# Fitting a minibinder to a STAS/SEC14 domain surface

A site that mixes exposed hydrocarbon with polar loops asks two things of a binder: it must cover the nonpolar groups, and it must compensate the polar ones for the water they lose. The STAS/SEC14 domain-containing protein of Chryseolinea soli presents such a site, with phenylalanine and methionine side chains lying among acidic groups and accessible backbone.

Target sequence: MQLFFETDYIIISYDKANQVLVGKWKIAPTSAEFREGMNSLIAAMEHFKTGKILTDTTYLGTIHPNDQRWSATEWKQRATKVGYSKIAIIIPADVFTQMAVEDTINQLESPLLFAYFNNTEDAIDWIK

Starting minibinder, 72 residues: QPSELVRQLLSQGRSPAERLEVLQQQYEWLYYRFYGPLPDPPPREAANVTPEQREEIERTLDELRELIRENQ

Folding the sequences together gives this model.
């Protein structure tokens, strides 16, 4: 695992063997922190030339509706241009956060491939 | 016992100003998701939920309101 970006709220690393970006939300971010973390995922995809993201959302917290819309519009458009194609999601621990993540993913629509997992090992097996 | 969402938020070690911002975002999402846009006045009840879900939502909103007050 090669570290790319780390703050108090997210860590982004690259798994070279599987060509997968691994992002972990360490705590519930503010709106600004959420968008910074999401934009850093785009930078990582461009840098490592991969469109495959594993995101651990266990501790993410809910996603404000404005940020969900931003994710589905501006972020998706920019991410697609750098090769975004597939996301594996480690399910949040909290039921409300699960709903918020699902709401966000459903707004992204096609052509994204996505799946939810209870653990990192299964997510890597699917996305690699 | 606090909801799982509140329990996580309390454990995350934020400054008071950052915590307030995060709590307000969580409250707005929860209210919007189940009652619609933050109206003035609020709607009379959560739509399309079971009694158990309604209780959990209302308890979590009450917890978030109290924490917001405490961090102001």
């Amino acid at each position: 695992m090669q570290l790319f970006f780390e703050t108090d709220y997210i860590i982004i690393s690259y798994d070279k063997a599987n060509q997968v970006l691994v992002g972990k939300w360490k705590i519930a971010p503010t709106s600004a922190e959420f968008r910074e973390g999401m934009n850093s995922l785009i930078a990582a995809m461009e840098h490592f030339k991969t469109g495959k993201i594993l995101t651990d959302t266990t501790y993410l917290g809910t996603i404000h509706p404005n940020d969900q819309r931003w994710s589905a519009t501006e972020w998706k458009q920019r991410a697609t241009k750098v090769g975004y194609s597939k996301i594996a999601i480690i399910i949040p621990a909290d039921v409300f956060t699960q709903m918020a993540v699902e709401d966000t993913i459903n707004q992204l629509e096609s052509p994204l491939l996505f799946a939810y997992f209870n653990n990192t090992e299964d997510a890597i097996d699917w996305i690699k | 016992q606090p909801s799982e969402l509140v329990r996580q938020l309390l454990s995350q070690g934020r400054s008071p100003a950052e915590r307030l911002e995060v709590l307000q975002q969580q409250y707005e999402w929860l209210y919007y998701r189940f009652y619609g846009p933050l109206p003035d006045p609020p709607p009379r009840e959560a739509a399309n939920v079971t009694p158990e879900q309604r209780e959990e939502i209302e308890r979590t909103l009450d917890e978030l309101r109290e924490l917001i007050r405490e961090n102001q």

All structures and changes in binding described here are computed, and none is measured at the bench.

The binder's second helix supplies most of the starting interface, with further contacts from its first and third helices and a loop. Each trial makes one swap in the incumbent, the best design so far.

## Trial 1: I57A

The computed result for I57A is tighter binding to the target. Ile57, in the binder's third helix, rests against the target's Phe96, and alanine keeps that contact with only a methyl group. The binder's Trp29 also gains a contact with target Ile63, while binder Glu45 approaches the like-charged target Asp103. The smaller side chain may let the phenyl ring settle more comfortably. Ala57 is carried forward.

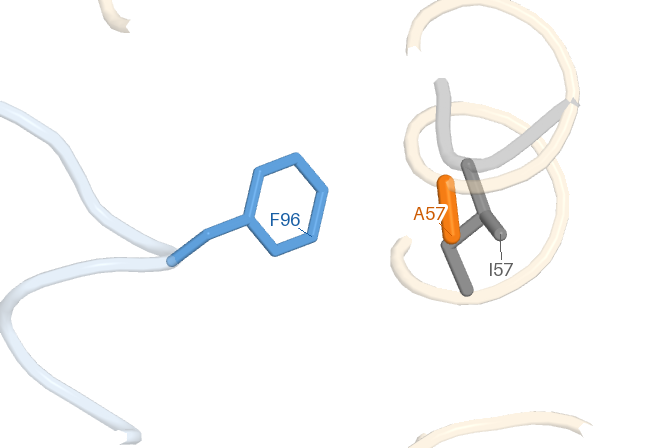
The I57A swap beside target Phe96, with the old side chain in gray, the new one in orange and the target in blue. Each close-up shows one of several predicted models, with close polar atoms joined by dashes; a bond that most other predictions lack is treated as absent in the text.

## Trial 2: E28L

When E28L is introduced, the complex is predicted to be about as tight as before. Glu28, in the binder's second helix, touches the target's His64 and hydrogen-bonds to it. Leucine gives up the bond but lies against both His64 and Pro65 of the target, and the binder's Gln25 shifts its contacts. Nonpolar contact may offset the lost polar one. The incumbent stands.

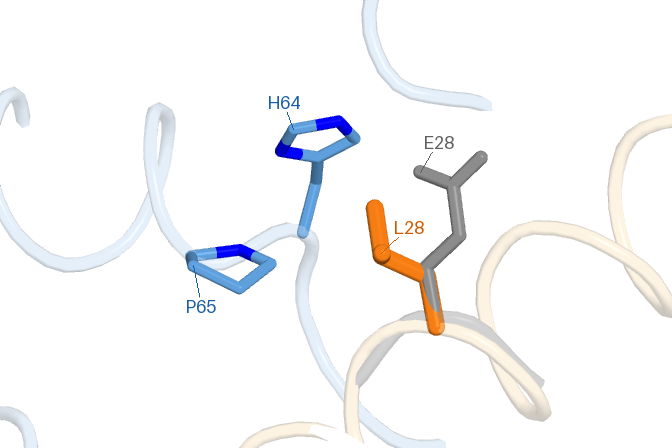
E28L with target His64 and Pro65.

## Trial 3: E28T

E28T, at the same binder position, has a roughly neutral influence on modelled binding. Threonine still touches the target's His64, again without the hydrogen bond. Since two quite different side chains dispense with that bond, it probably contributes little. Glu28 remains.

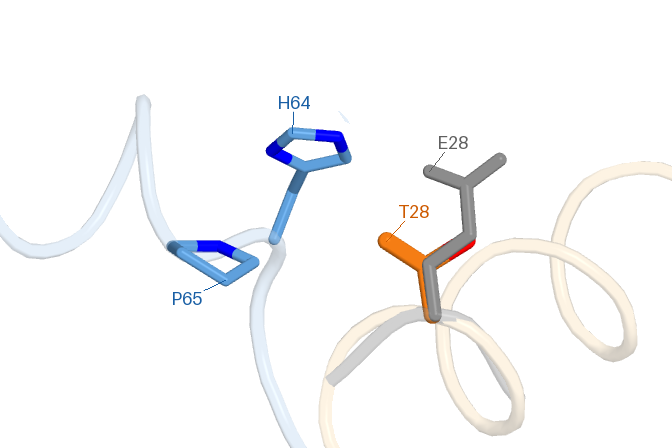
E28T with target His64 and Pro65.

## Trial 4: E4W

Applied to the incumbent, E4W disfavors predicted binding. Glu4, in the binder's first helix, lies against the target's Asp94, whereas tryptophan only grazes it. Removing an acid near another acid might seem helpful, but the bulky indole apparently cannot reproduce the fit against this polar loop. The swap is dropped.

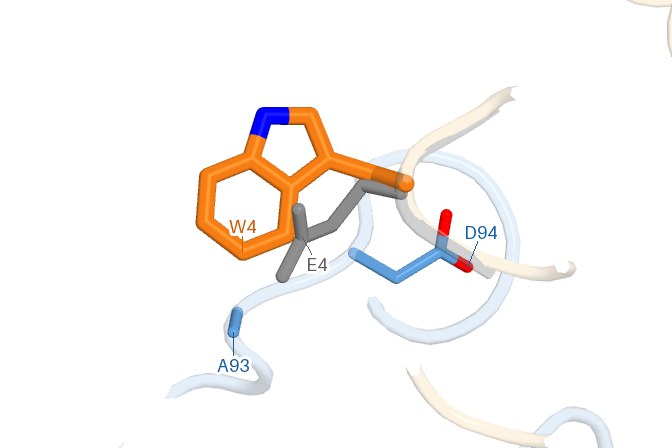
E4W with target Ala93 and Asp94.

## Trial 5: R33F

Were the binder to take on R33F, the expected result would be little change in binding. Arg33, in its second helix, touches the target's Met99 and forms a salt bridge with target Asp103. Phenylalanine keeps only the methionine contact, while binder Glu45 and Gln53 newly reach target Glu102 and Met99, respectively. Either these additions compensate or the ion pair is worth little, as is common near solvent. Arg33 stays.

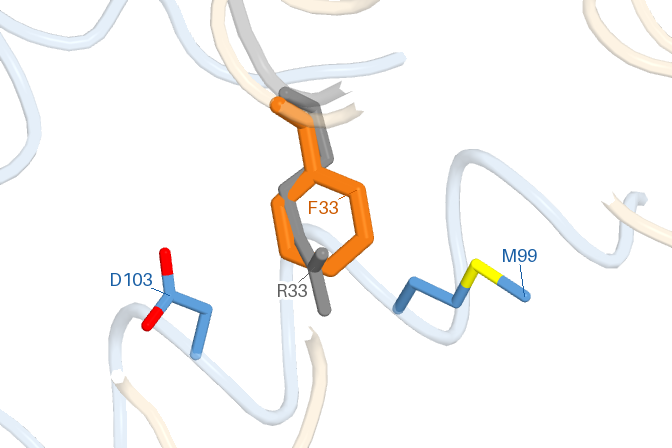
R33F with target Met99 and Asp103.

## Trial 6: L5N

The L5N variant suffers a large loss of predicted affinity. Leu5, in the binder's first helix, sits against the target's Asp94 and hydrogen-bonds to it through its own backbone. Asparagine loses both interactions and touches target Phe96 instead. Contacts fail farther away too, including the bond from binder Gln12 to the backbone of target Ala28. Leucine's nonpolar bulk plausibly seats the helix in a way that a polar amide, also a poorer helix former, cannot. Leu5 is retained.

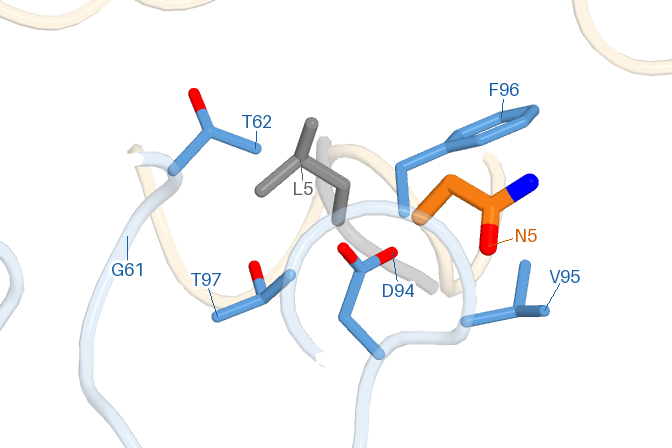
L5N with target Gly61, Thr62 and the stretch from Asp94 to Thr97.

## Trial 7: R14Q

For R14Q, the calculation gives weaker binding. From a binder loop, Arg14 touches the target's Ile27, hydrogen-bonds to the backbone of its Ala28 and forms a salt bridge with its Glu33. Neutral glutamine preserves everything but the salt bridge, which points to the positive charge as the useful feature. The incumbent keeps Arg14.

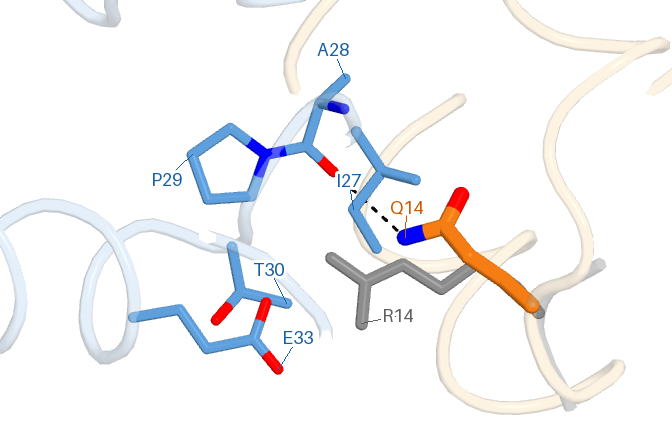
R14Q with target Ile27, Ala28, Pro29, Thr30 and Glu33.

## Trial 8: Q26M

With Q26M in place, the modelled complex is essentially no different in strength. Gln26, in the binder's second helix, lies over the target's Gly61 and Thr62, hydrogen-bonding to the threonine's backbone and side chain. Methionine merely brushes this loop, although binder Leu5 now reaches target Thr62 and binder Trp29 reaches target His64. The contacts do not clearly explain why the lost bonds cost so little. Gln26 stays.

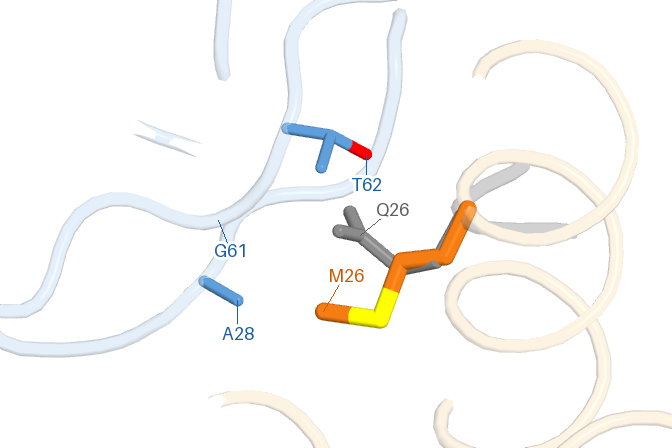
Q26M with target Ala28, Gly61 and Thr62.

## Trial 9: E18Q

E18Q, in the binder's second helix, has no appreciable influence on predicted binding. Glu18 lies near the target's Glu33, and glutamine removes this pairing of like charges while only skimming target Thr30 and Glu33. Any repulsion may already be softened by water or by the binder's Arg14. The incumbent is unchanged.

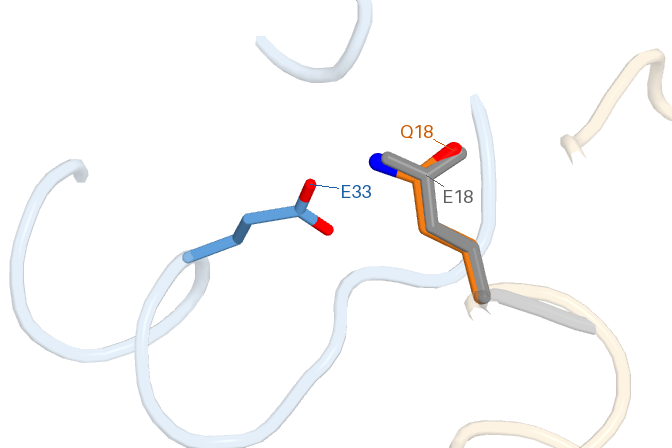
E18Q with target Glu33.

## Trial 10: Q25A

Made in the incumbent, Q25A is computed to be about neutral for binding. Gln25, in the binder's second helix, covers the target's Thr30 and Ser31 and hydrogen-bonds to the serine's backbone. Alanine surrenders all this for glancing contact with target Thr62 and His64. The glutamine's interactions may only just repay the cost of ordering and desolvating it. The swap is not adopted.

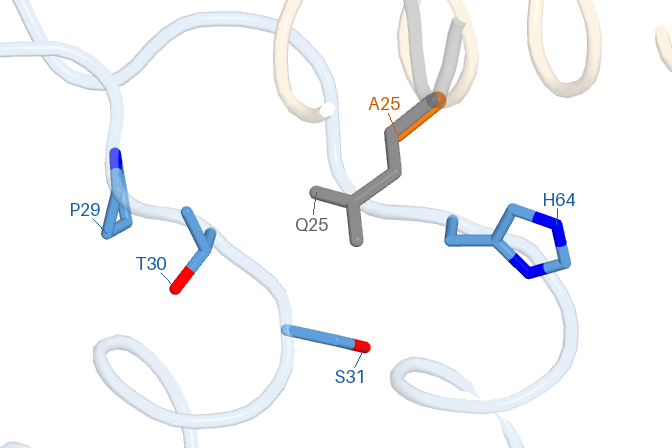
Q25A with target Pro29, Thr30, Ser31 and His64.

## Trial 11: E56N

If the binder took on E56N, its predicted binding would hardly change. Glu56, in the third helix, borders the target's Phe96, and asparagine does likewise. Elsewhere, binder Gln25 gains a hydrogen bond to target Ser31, while binder Trp29 and Tyr32 lose touch with target Ile63 and Pro65, respectively. Neither the charge nor the full length of Glu56 seems necessary, but it remains in the incumbent.

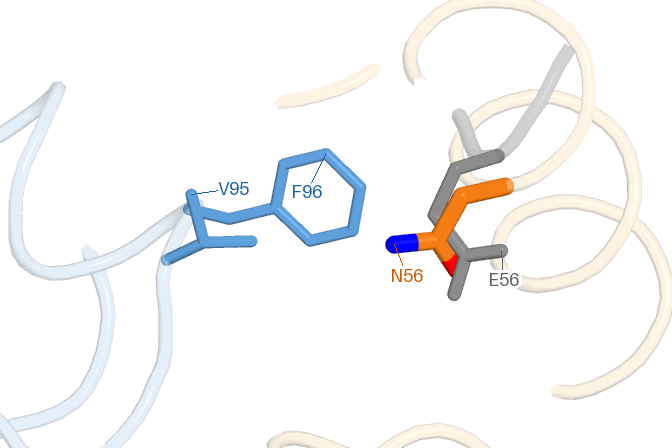
E56N with target Val95 and Phe96.

## Trial 12: E45P

The E45P variant loses affinity in the prediction. Glu45, in a binder loop, touches the target's Asp103 despite their shared charge, and proline makes no lasting contact with the target. The contacts alone explain this poorly, since the acids also move apart in some neutral trials. Proline's constrained backbone may reshape the loop unfavorably. Glu45 is kept.

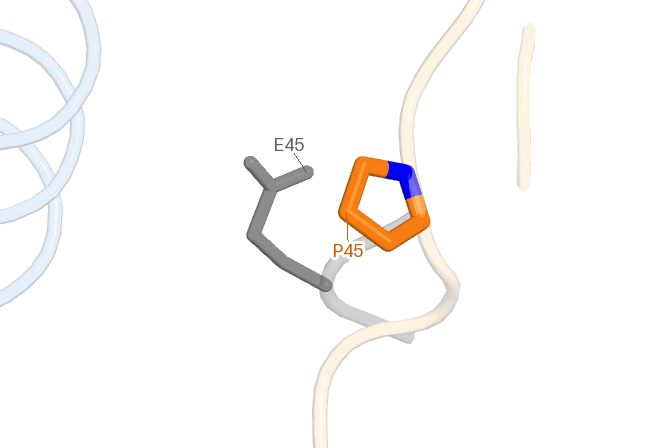
E45P with the old binder laid onto the new pose, and no target residue near enough to be drawn.

## Trial 13: W29Y

The computed outcome of W29Y is tighter binding. Trp29, in the binder's second helix, touches the target's Thr62, Ile63, Pro65, Phe96, Met99 and Ala100. Tyrosine stays against Thr62, Pro65 and Ala100, and adds hydrogen bonds to the target's Ala100 backbone and Asp103. The gain could come from these bonds or from the better fit of a smaller ring, and this trial alone cannot separate the two. Tyr29 joins Ala57 in the incumbent.

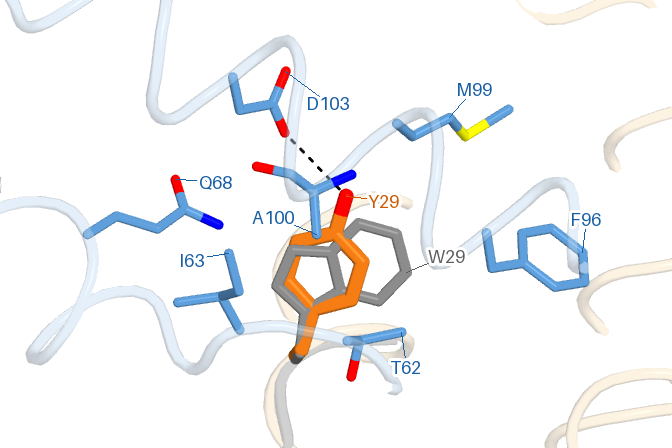
W29Y with target Thr62, Ile63, Gln68, Phe96, Met99, Ala100 and Asp103.

## Trial 14: Q26L

When Q26L is introduced, the predicted complex is weaker. Leucine touches the target's Thr62 but lacks the hydrogen bonds of binder Gln26 and its contact with target Gly61. At target Asp94, the contact from binder Glu4 and the backbone bond from binder Leu5 also disappear. Because methionine is tolerated here, albeit alongside Trp29, the missing amide is unlikely to be the whole explanation. Leucine's branched shape may disturb the seating of the first helix. Gln26 is retained.

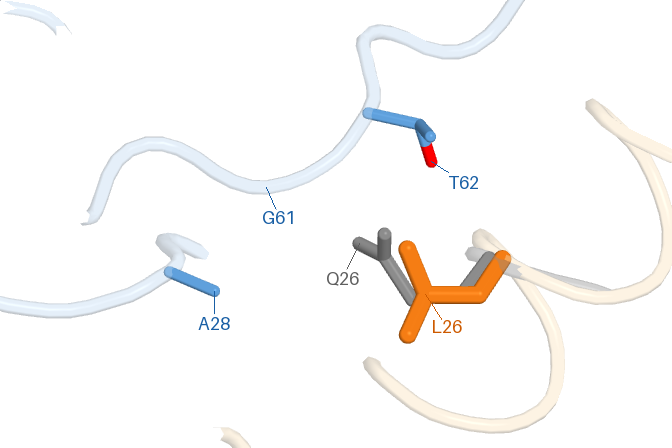
Q26L with target Ala28, Gly61 and Thr62.

## Trial 15: Q26N

Q26N has an approximately neutral influence on computed binding. Though shorter than the binder's glutamine, asparagine still hydrogen-bonds to the backbone and side chain of the target's Thr62. Its close packing against that loop is lost, but binder Leu5 and Gln12 gain contacts with target Thr62 and Ala28, respectively. Either amide appears to suit the loop, and the incumbent stands.

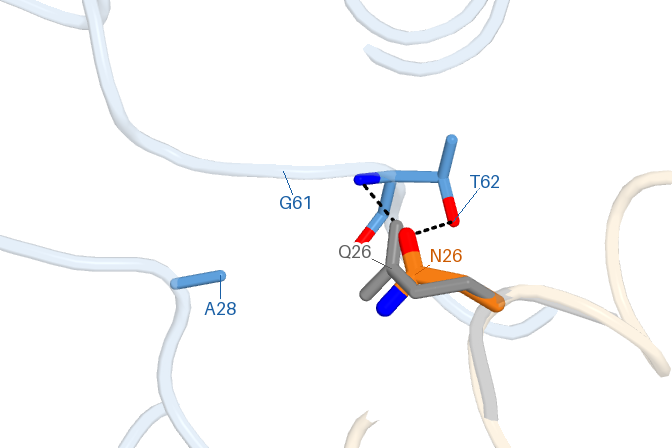
Q26N with target Ala28, Gly61 and Thr62.

## Trial 16: Y29F

Applied to the incumbent, Y29F is close to binding-neutral in the model. Removing the hydroxyl from binder Tyr29 abolishes the hydrogen bonds to target Ala100 and Asp103. The ring still meets the target's Thr62, Pro65 and Ala100, and now its Phe96 and Met99 as well. The advantage over tryptophan may therefore lie mainly in ring size, although the added nonpolar contact could also be replacing the bonds. Tyr29 stays.

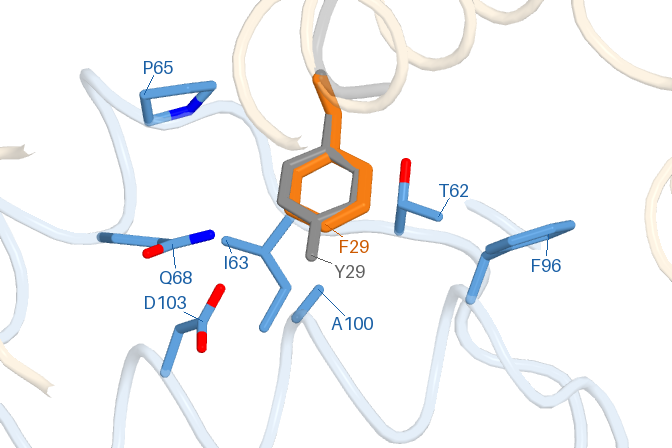
Y29F with target Thr62, Ile63, Pro65, Gln68, Phe96, Ala100 and Asp103.

## Trial 17: T60Y

Were the binder to take on T60Y, the expected result would be weaker binding. Thr60, in its third helix, touches the target's Phe96, as does tyrosine. Binder Gln8 gains a contact with target Tyr59, but the backbone bond from binder Leu5 to target Asp94 is lost. The large ring may crowd the space around the phenylalanine and shift the first helix. Thr60 is kept.

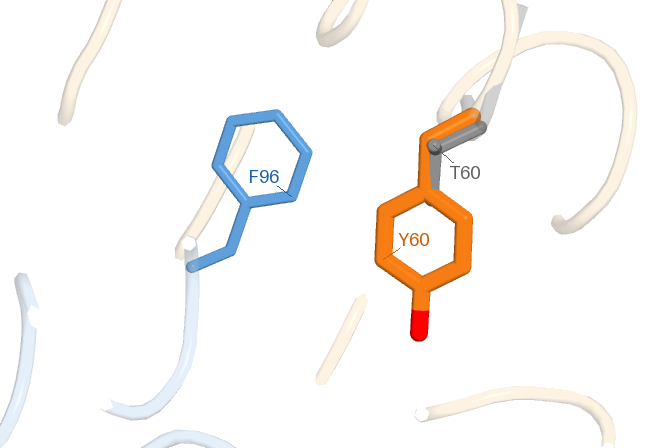
T60Y with target Phe96.

## The resulting design

The best design is the incumbent established in trial 13, carrying I57A and W29Y. It is predicted to bind far better than the starting design, and its interface is modelled with confidence.

Final sequence: QPSELVRQLLSQGRSPAERLEVLQQQYEYLYYRFYGPLPDPPPREAANVTPEQREEAERTLDELRELIRENQ

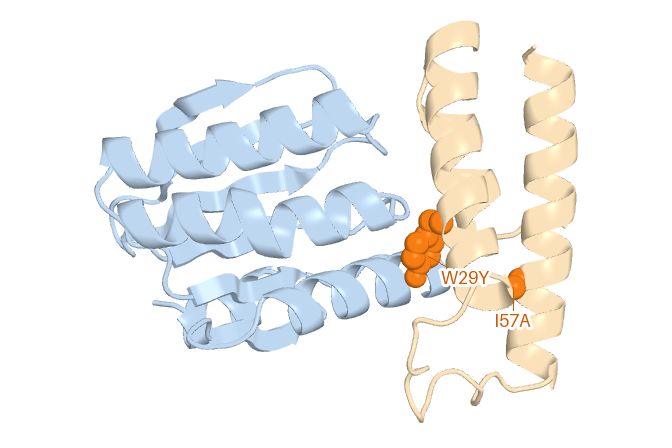
The whole final complex, with the target in pale blue, the binder in pale orange and the side chains changed by I57A and W29Y as orange spheres.

## What this target wants from a binder

The predictions favor a binder that surrounds the target's Phe96 without crowding it. Binder Leu30, Phe34, Glu56, Ala57 and Thr60 line that space, where alanine does better than isoleucine at position 57 and threonine better than tyrosine at 60. At binder position 29, between the target's Thr62, Pro65 and Ala100, they favor a single aromatic ring, with or without a hydroxyl.

They also favor keeping the binder's Glu4 and Leu5 against target Asp94, and every variant that loses the Leu5 backbone bond has weaker predicted binding. Binder position 14 is better served by arginine, paired with target Glu33, than by a neutral amide. Position 26 accepts glutamine or asparagine facing target Thr62, and methionine too, at least alongside binder Trp29.

Binder positions 18, 25, 28, 33 and 56 tolerate the swaps tried, even where a hydrogen bond or salt bridge disappears. The changes to avoid, according to the predictions, are tryptophan at 4, glutamine at 14, leucine at 26, proline at 45, tyrosine at 60 and, above all, asparagine in place of the binder's Leu5.